The target is a PepSY domain-containing protein from Ligilactobacillus.

Target sequence: MKFSKSTNLVLLAACSGALLFSFSEQLNDSNAATFPSETVVYAKSTAKSQKITQTDVTADQAIKVFKDEHPKSDVKSLTLEKKQGKYFYEVEGLSNSEEHELKVAAQNKKVSDKETETLDRVEQKGVKRQEEKIDTQDLMTVKQAVKQAQKKVKSGNVTEVSLDKDLGITYWEVEFEQSDKEVTVNINANNGKFLSRETSELDD

Starting minibinder sequence: MNFDSKEEVIREFYKMYDEVDYRLDNGPSPEEIEYIRGQLAYWNEVIKNPKYNKFFTEQQINKFIMLKKKFLKVV

Structure prediction before any mutation:
């Protein structure tokens, strides 16, 4: 099993802007001047301050972009996170013989970082594809998944949202960064039920 | 693999879970890593087996999934 998100633990720490509280309504164009006091208007931010739940490109659209690039493949995972101030979907999928990865810019669907790798012999002939593919119909949205996950944490900023399937369960993994720890909440992606909450220390 | 009851399967699962989770938090040696890999491979097959899969809740299966991901962060 590939855990590309786990190798990104260092990147999550390097992107420490995720330690900030979410800039909820302040990301809209409410003409926020920088008034730090009790005004309801926060400083308007650039695209890098947009909330992870309010990206212009949805997860469903990123999945469609992947399928247009690789029409003989199925999606096996998707990760939404911010890199260098911008949100990207990293989408992984499988044909019968290959694994494909690409990034979809969450503002405009621009594709980058396309990679293709031949599957190992025992994974060929659609074995890995059939085991790991996600049925992408009737998935909860990122916004819905974050809403459910938020009920399980008292504080922290959402730094990453991932879609994955294992052992017959399709789930959204929502990662919250608190000051010295990461809290991960897993939500069943088909019905919104809580699956687990895990806490780990942030280290780099 | 041969379990006499649902209660036995779940008890042995949590025994494995607690041991592996503890070892992963406490700097496992190379020998312990191979032991853990074997345990995770075995229990992956138990949970995939239709005879035993029905004994696990989705929450229990997801805890195992997270344990496998935790292992991969260590290796």

All structures and outcomes described here are computed predictions, not experimental measurements.

## Round 1: Asp4Glu

With Asp4Glu in the starting binder, the predicted interface is plausibly as stable as before. Position 4 lies in a loop, and neither side chain makes lasting contact with the target. The mutation keeps the negative charge and adds only a methylene group. The starting design remains the baseline.

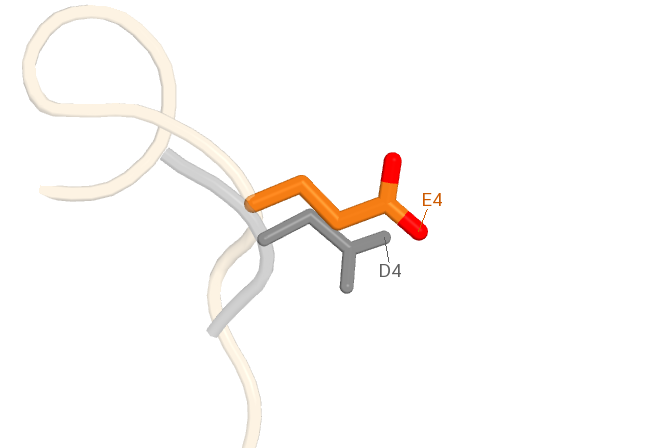
Asp4Glu, with no target residue near enough to draw; close-ups show the old side chain in gray, the new one in orange and target residues in blue. Each close-up shows one of several predicted models, with close polar atoms joined by dashes; the discussion ignores those that don't recur across predictions.

## Round 2: Ile65His

Once Ile65His is introduced, the design becomes a weaker binder in the model. Ile65, in helix 3, rests against target Asp166, Leu167 and Tyr171. Histidine stays against Asp166 and Tyr171 and forms hydrogen bonds to Asp166 and Glu173, but gives up Leu167. Binder Met66 also picks up target Thr184.

The likely reading is that hydrogen bonds, which must compete with water, do not make up for the lost hydrophobic contact with Leu167. Ile65 stays.

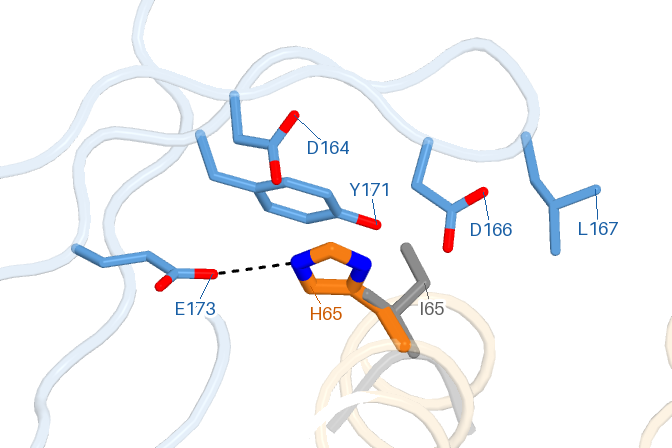
Ile65His beside target Asp164, Asp166, Leu167, Tyr171 and Glu173.

## Round 3: Gln59Leu/Lys68Gln

The model suggests that Gln59Leu/Lys68Gln leaves affinity far lower than before. Both positions are in helix 3. Gln59 hydrogen-bonds to the backbone of target Phe194 and touches Leu195, while leucine can keep only the Leu195 contact. Lys68 forms a salt bridge with target Asp166. The neutral glutamine loses it and, with the binder repositioned, lies against Leu12 and Leu20 near the target's N-terminus.

Each mutation removes a polar anchor, so either or both could be responsible. The baseline is unchanged.

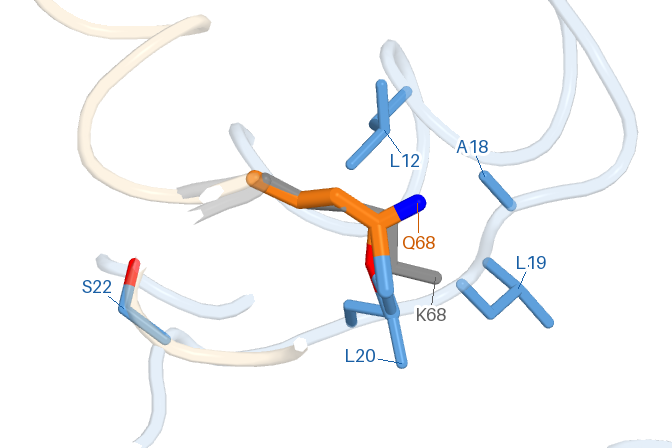
Lys68Gln near target Leu12, Ala18, Leu19, Leu20 and Ser22, with the old binder laid onto the new pose.

## Round 4: Ile65Tyr

The computed binding call for Ile65Tyr is a loss. Tyrosine reaches across target Asp164, Asp166, Tyr171 and Glu173 and hydrogen-bonds to Glu173. The binder moves, and its Asn62 comes against Tyr171.

Like histidine, however, tyrosine abandons Leu167. Both results suggest that this position is better served by a branched aliphatic side chain against the leucine than by a polar ring reaching toward the acids. Ile65 is retained.

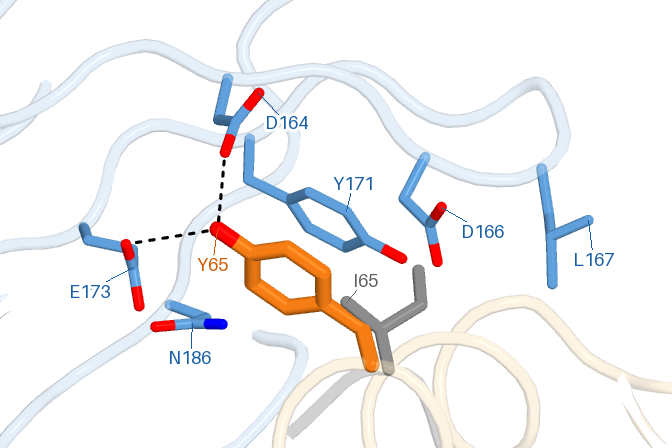
Ile65Tyr among target Asp164, Asp166, Leu167, Tyr171, Glu173 and Asn186.

## Round 5: Lys73Arg

After Lys73Arg, the modelled interface is plausibly more stable. Position 73 is near the end of helix 3, where neither lysine nor arginine holds a consistent target contact. The charge is preserved and the binder settles somewhat differently, but the contacts do not explain the gain. The Arg73 design becomes the baseline.

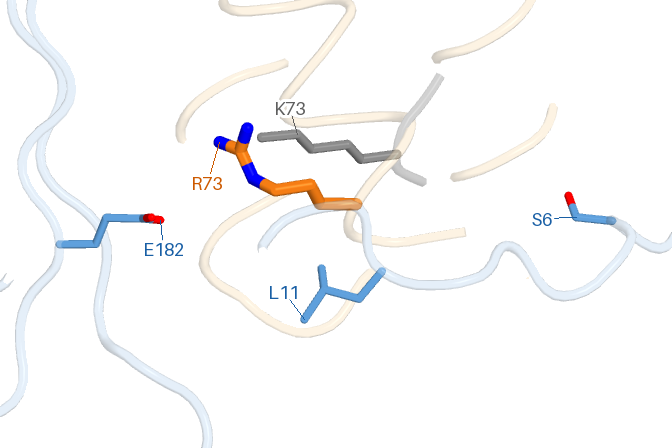
Lys73Arg with target Ser6, Leu11 and Glu182.

## Round 6: Val9Leu

With Val9Leu, the design is predicted to be neither a tighter nor a weaker binder. Position 9 belongs to helix 1 and is away from the interface with either residue. The slightly larger hydrophobic side chain seems to be tolerated, although the binder's placement changes. Val9 stays in the baseline.

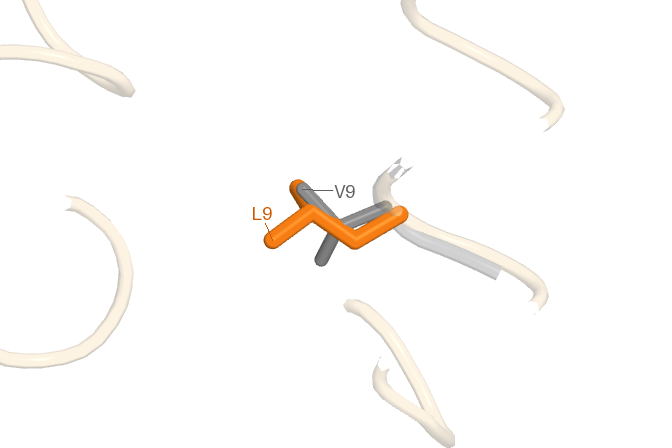
Val9Leu, with the old binder laid onto the new pose and no target residue near enough to draw.

## Round 7: Met66Lys/Arg73Lys

The model puts affinity after Met66Lys/Arg73Lys far below that of the baseline. There, Met66 in helix 3 lies against target Asn186 and Glu198. In the altered pose, lysine keeps Glu198, leaves Asn186 and forms a salt bridge with Glu173. Position 73 still has no regular partner.

Returning to Lys73 undoes the gain of round 5, so Met66Lys cannot take all the blame. Still, the new salt bridge does not rescue the pair, perhaps because a lysine is costly to strip of water at the interface. Neither mutation is kept.

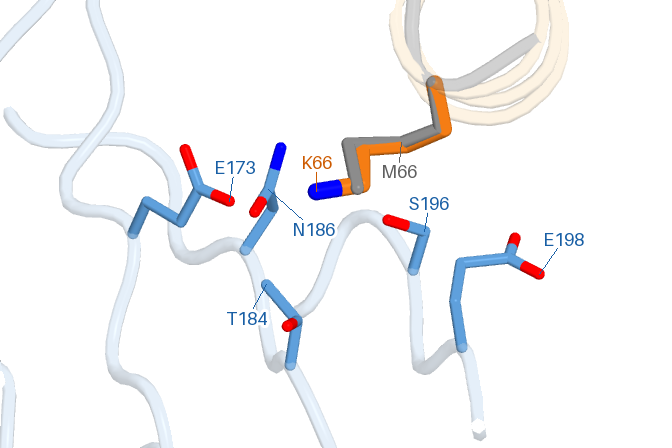
Met66Lys near target Glu173, Thr184, Asn186, Ser196 and Glu198, with the old binder laid onto the new pose.

## Round 8: Phe55Trp/Arg73Lys

For Phe55Trp/Arg73Lys, the predicted call is a loss. Position 55 is in the loop before helix 3, and neither it nor position 73 engages the target reliably, before or after. The binder shifts, but no contact accounts for the result.

Losing Arg73 could be enough, which leaves the effect of the bulkier tryptophan unresolved. The baseline keeps Phe55 and Arg73.

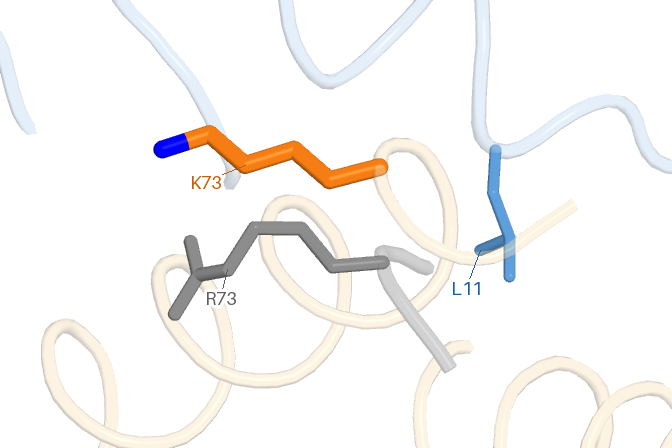
Arg73Lys with target Leu11.

## Round 9: Lys54Pro/Asn62Phe

Following Lys54Pro/Asn62Phe, the computed interface is plausibly more stable. Asn62, in helix 3, hydrogen-bonds to target Asn186 and Ser196 and touches Leu195. Phenylalanine gives up the hydrogen bonds and spreads over Ile169, Tyr171, Asn186, Leu195 and Ser196, a partly hydrophobic patch on the target's strands. Loop position 54 stays off the target as either lysine or proline.

As the binder resettles, its Lys48 regains a salt bridge with target Glu131 that the starting design had, and Ile65 trades Tyr171 for Ile169. Binder Gln59 loses Leu195, and Met66 loses Asn186.

The ring may help by covering nonpolar surface, and proline may stiffen the loop leading into helix 3, but their contributions cannot be separated. Both join Arg73 in the new baseline.

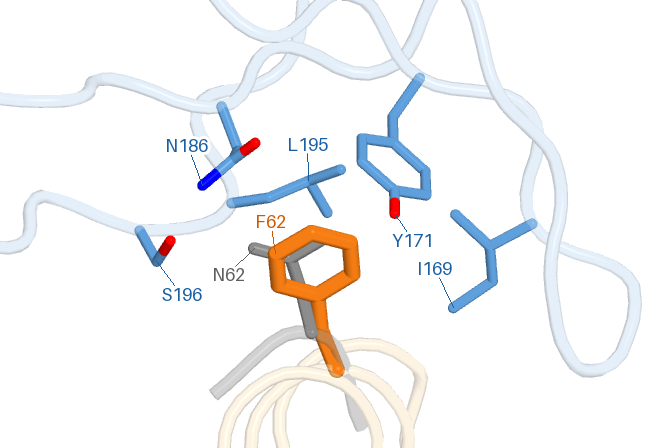
Asn62Phe against target Ile169, Tyr171, Asn186, Leu195 and Ser196.

## Round 10: Lys48Met

Once Lys48Met is in place, predicted binding is neither tighter nor weaker. Lys48, in helix 2, pairs with target Glu131 and also leans on Leu167. With some movement of the binder, methionine preserves the Leu167 contact but cannot form the salt bridge.

The charge therefore looks dispensable, and a long nonpolar stretch beside Leu167 may be sufficient. The baseline retains Lys48.

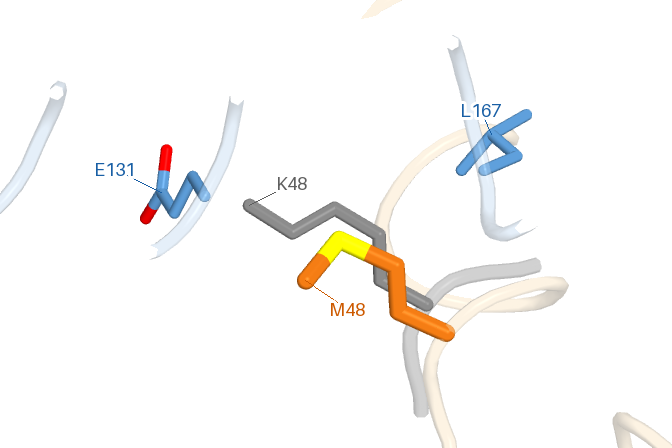
Lys48Met beside target Glu131 and Leu167.

## Round 11: Ile65Arg/Lys68Leu

Ile65Arg/Lys68Leu leaves modelled affinity far lower than before. In the baseline, Ile65 nestles against target Asp166, Leu167 and Ile169, and Lys68 pairs with Asp166. The variant cannot be placed on the target with confidence, so its contacts are unknown.

The pair puts a charge at a largely hydrophobic site and removes the charge facing Asp166, and either could be damaging. Both mutations are dropped.

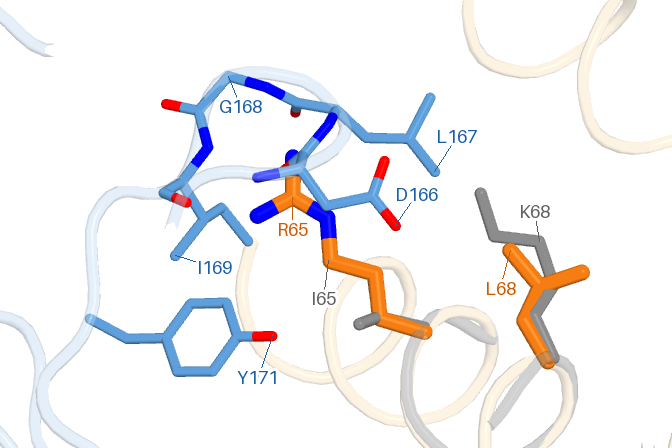
Ile65Arg/Lys68Leu laid onto the earlier design's pose, near target Asp166, Leu167, Gly168, Ile169 and Tyr171.

## Round 12: Asn44Gln

The model's call for Asn44Gln is no change in binding. Asn44, in helix 2, only grazes target Leu167, and the longer glutamine makes fuller contact as the binder adjusts. Binder Ile47, Lys48, Ile61, Phe64 and Ile65 already surround that leucine in the baseline, so a polar addition may have little to offer. Asn44 stays.

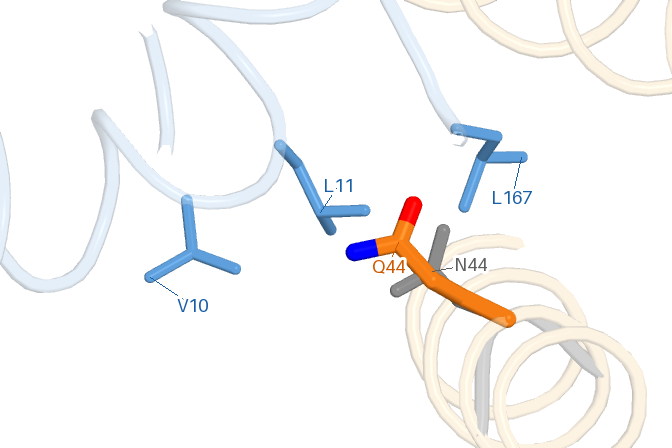
Asn44Gln with target Val10, Leu11 and Leu167, with the old binder laid onto the new pose.

## Round 13: Glu58Lys/Phe62Ile

With Glu58Lys/Phe62Ile, the predicted interface is plausibly much less stable. Glu58, early in helix 3, lies against target Ile169 and Leu195, hydrogen-bonds to Asn188 and forms a salt bridge with Lys193. Lysine keeps only Ile169 and brings a like charge toward Lys193. Ile62 holds Ile169 and Leu195 but loses Tyr171, Asn186 and Ser196. The binder moves, and its Met66 recovers Asn186.

Charge reversal and reduced coverage of the strands are both credible causes, and this pair does not distinguish them. The baseline stands.

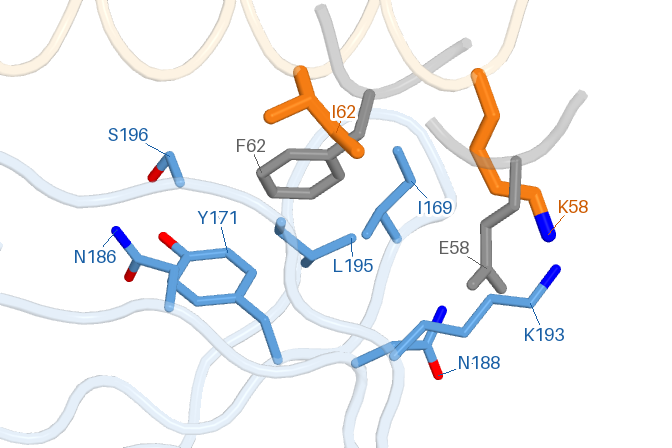
Glu58Lys/Phe62Ile with target Ile169, Tyr171, Asn186, Asn188, Lys193, Leu195 and Ser196.

## Round 14: Glu58Asp/Lys68Leu

Once Glu58Asp/Lys68Leu is introduced, the design is expected to bind more weakly. Aspartate preserves the charge but touches only target Ile169, apparently too short to reach Asn188, Lys193 and Leu195. Leu68 cannot pair with Asp166 and meets target Leu12 instead.

The disturbance spreads as the binder shifts: its Ile47 leaves Leu167, Ile65 leaves Ile169, and Lys69 loses its salt bridge with Glu173. Neither mutation can be singled out, and neither is carried forward.

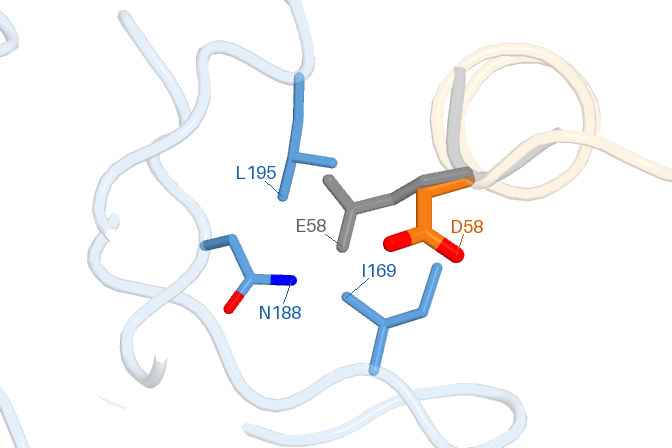
Glu58Asp near target Ile169, Asn188 and Leu195, with the old binder laid onto the new pose.

## Round 15: Phe62Gln

The model suggests that Phe62Gln leaves affinity about where it was. Glutamine keeps target Tyr171, Asn186 and Leu195 while losing Ile169 and Ser196. In the adjusted pose, binder Gln59 regains Leu195, Ile65 regains Tyr171 and Met66 regains Asn186, although Glu58 lets go of Leu195.

An aromatic ring is thus not required here, perhaps because neighboring residues compensate. This also cautions against crediting the gain in round 9 to phenylalanine's hydrophobicity alone. Phe62 remains in the baseline.

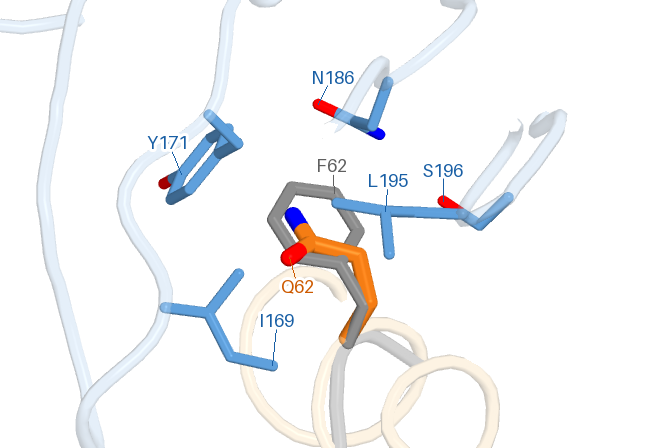
Phe62Gln with target Ile169, Tyr171, Asn186, Leu195 and Ser196, with the old binder laid onto the new pose.

## Round 16: Lys69Ser

The predicted binding call for Lys69Ser is no change. Lys69, in helix 3, forms a salt bridge with target Glu173, whereas the short serine finds no lasting partner and the binder shifts. That bridge seems to contribute little, as is common for ion pairs exposed to water. Lys69 is kept.

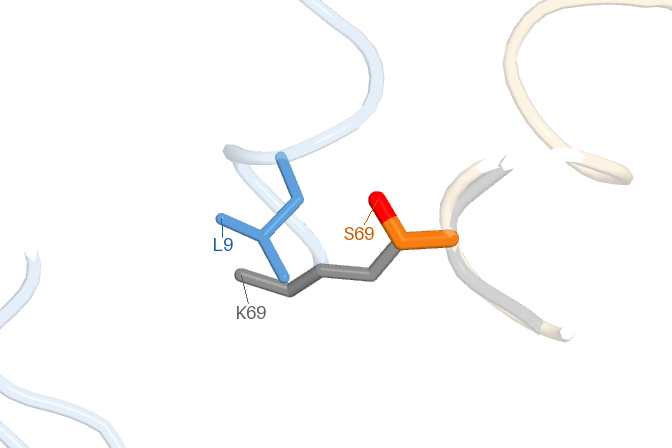
Lys69Ser with target Leu9, with the old binder laid onto the new pose.

## The resulting design

The best design is the baseline from round 9, carrying Lys54Pro/Asn62Phe/Lys73Arg. It is predicted to bind far better than the starting design, and its interface is modelled with confidence.

Final sequence: MNFDSKEEVIREFYKMYDEVDYRLDNGPSPEEIEYIRGQLAYWNEVIKNPKYNPFFTEQQIFKFIMLKKKFLRVV

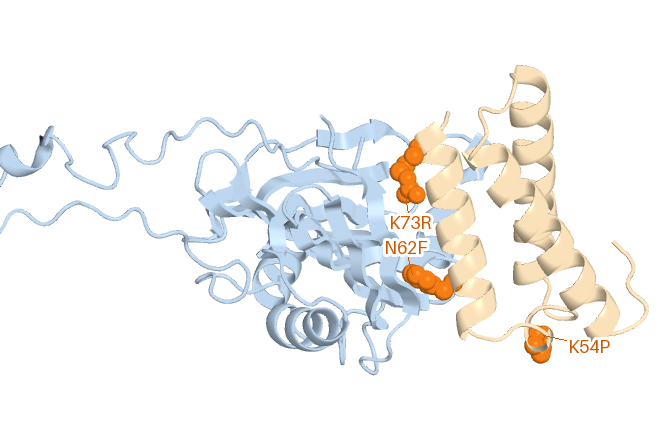
The final complex, with the target in pale blue, the binder in pale orange and side chains that differ from the start as orange spheres.

## What this target wants

The predictions favor a binder that lays helix 3 across the target's strands and surrounds the loop residue Leu167 with nonpolar groups, supplied here by Ile47, Ile61, Phe64, Ile65 and the stem of Lys48. Position 65 does best with isoleucine, while polar rings that trade Leu167 for hydrogen bonds fare worse. Position 62 appears to suit a side chain that reaches target Tyr171, Asn186 and Leu195, as both phenylalanine and glutamine do.

Around this core, the predictions favor keeping binder Glu58 toward Asn188 and Lys193, Gln59 toward the Phe194 backbone, Met66 against Glu198, and Lys68 toward Asp166. Every variant that alters one of them loses ground, though always alongside another mutation. The salt bridges from Lys48 and Lys69 each look optional. Arg73 is favored without a clear structural reason, and Pro54 is supported only as part of a pair.

The changes to avoid, by these predictions, are polar or charged replacements for Ile65, shortening or reversing the acid at position 58, and removing the positive charge at position 68.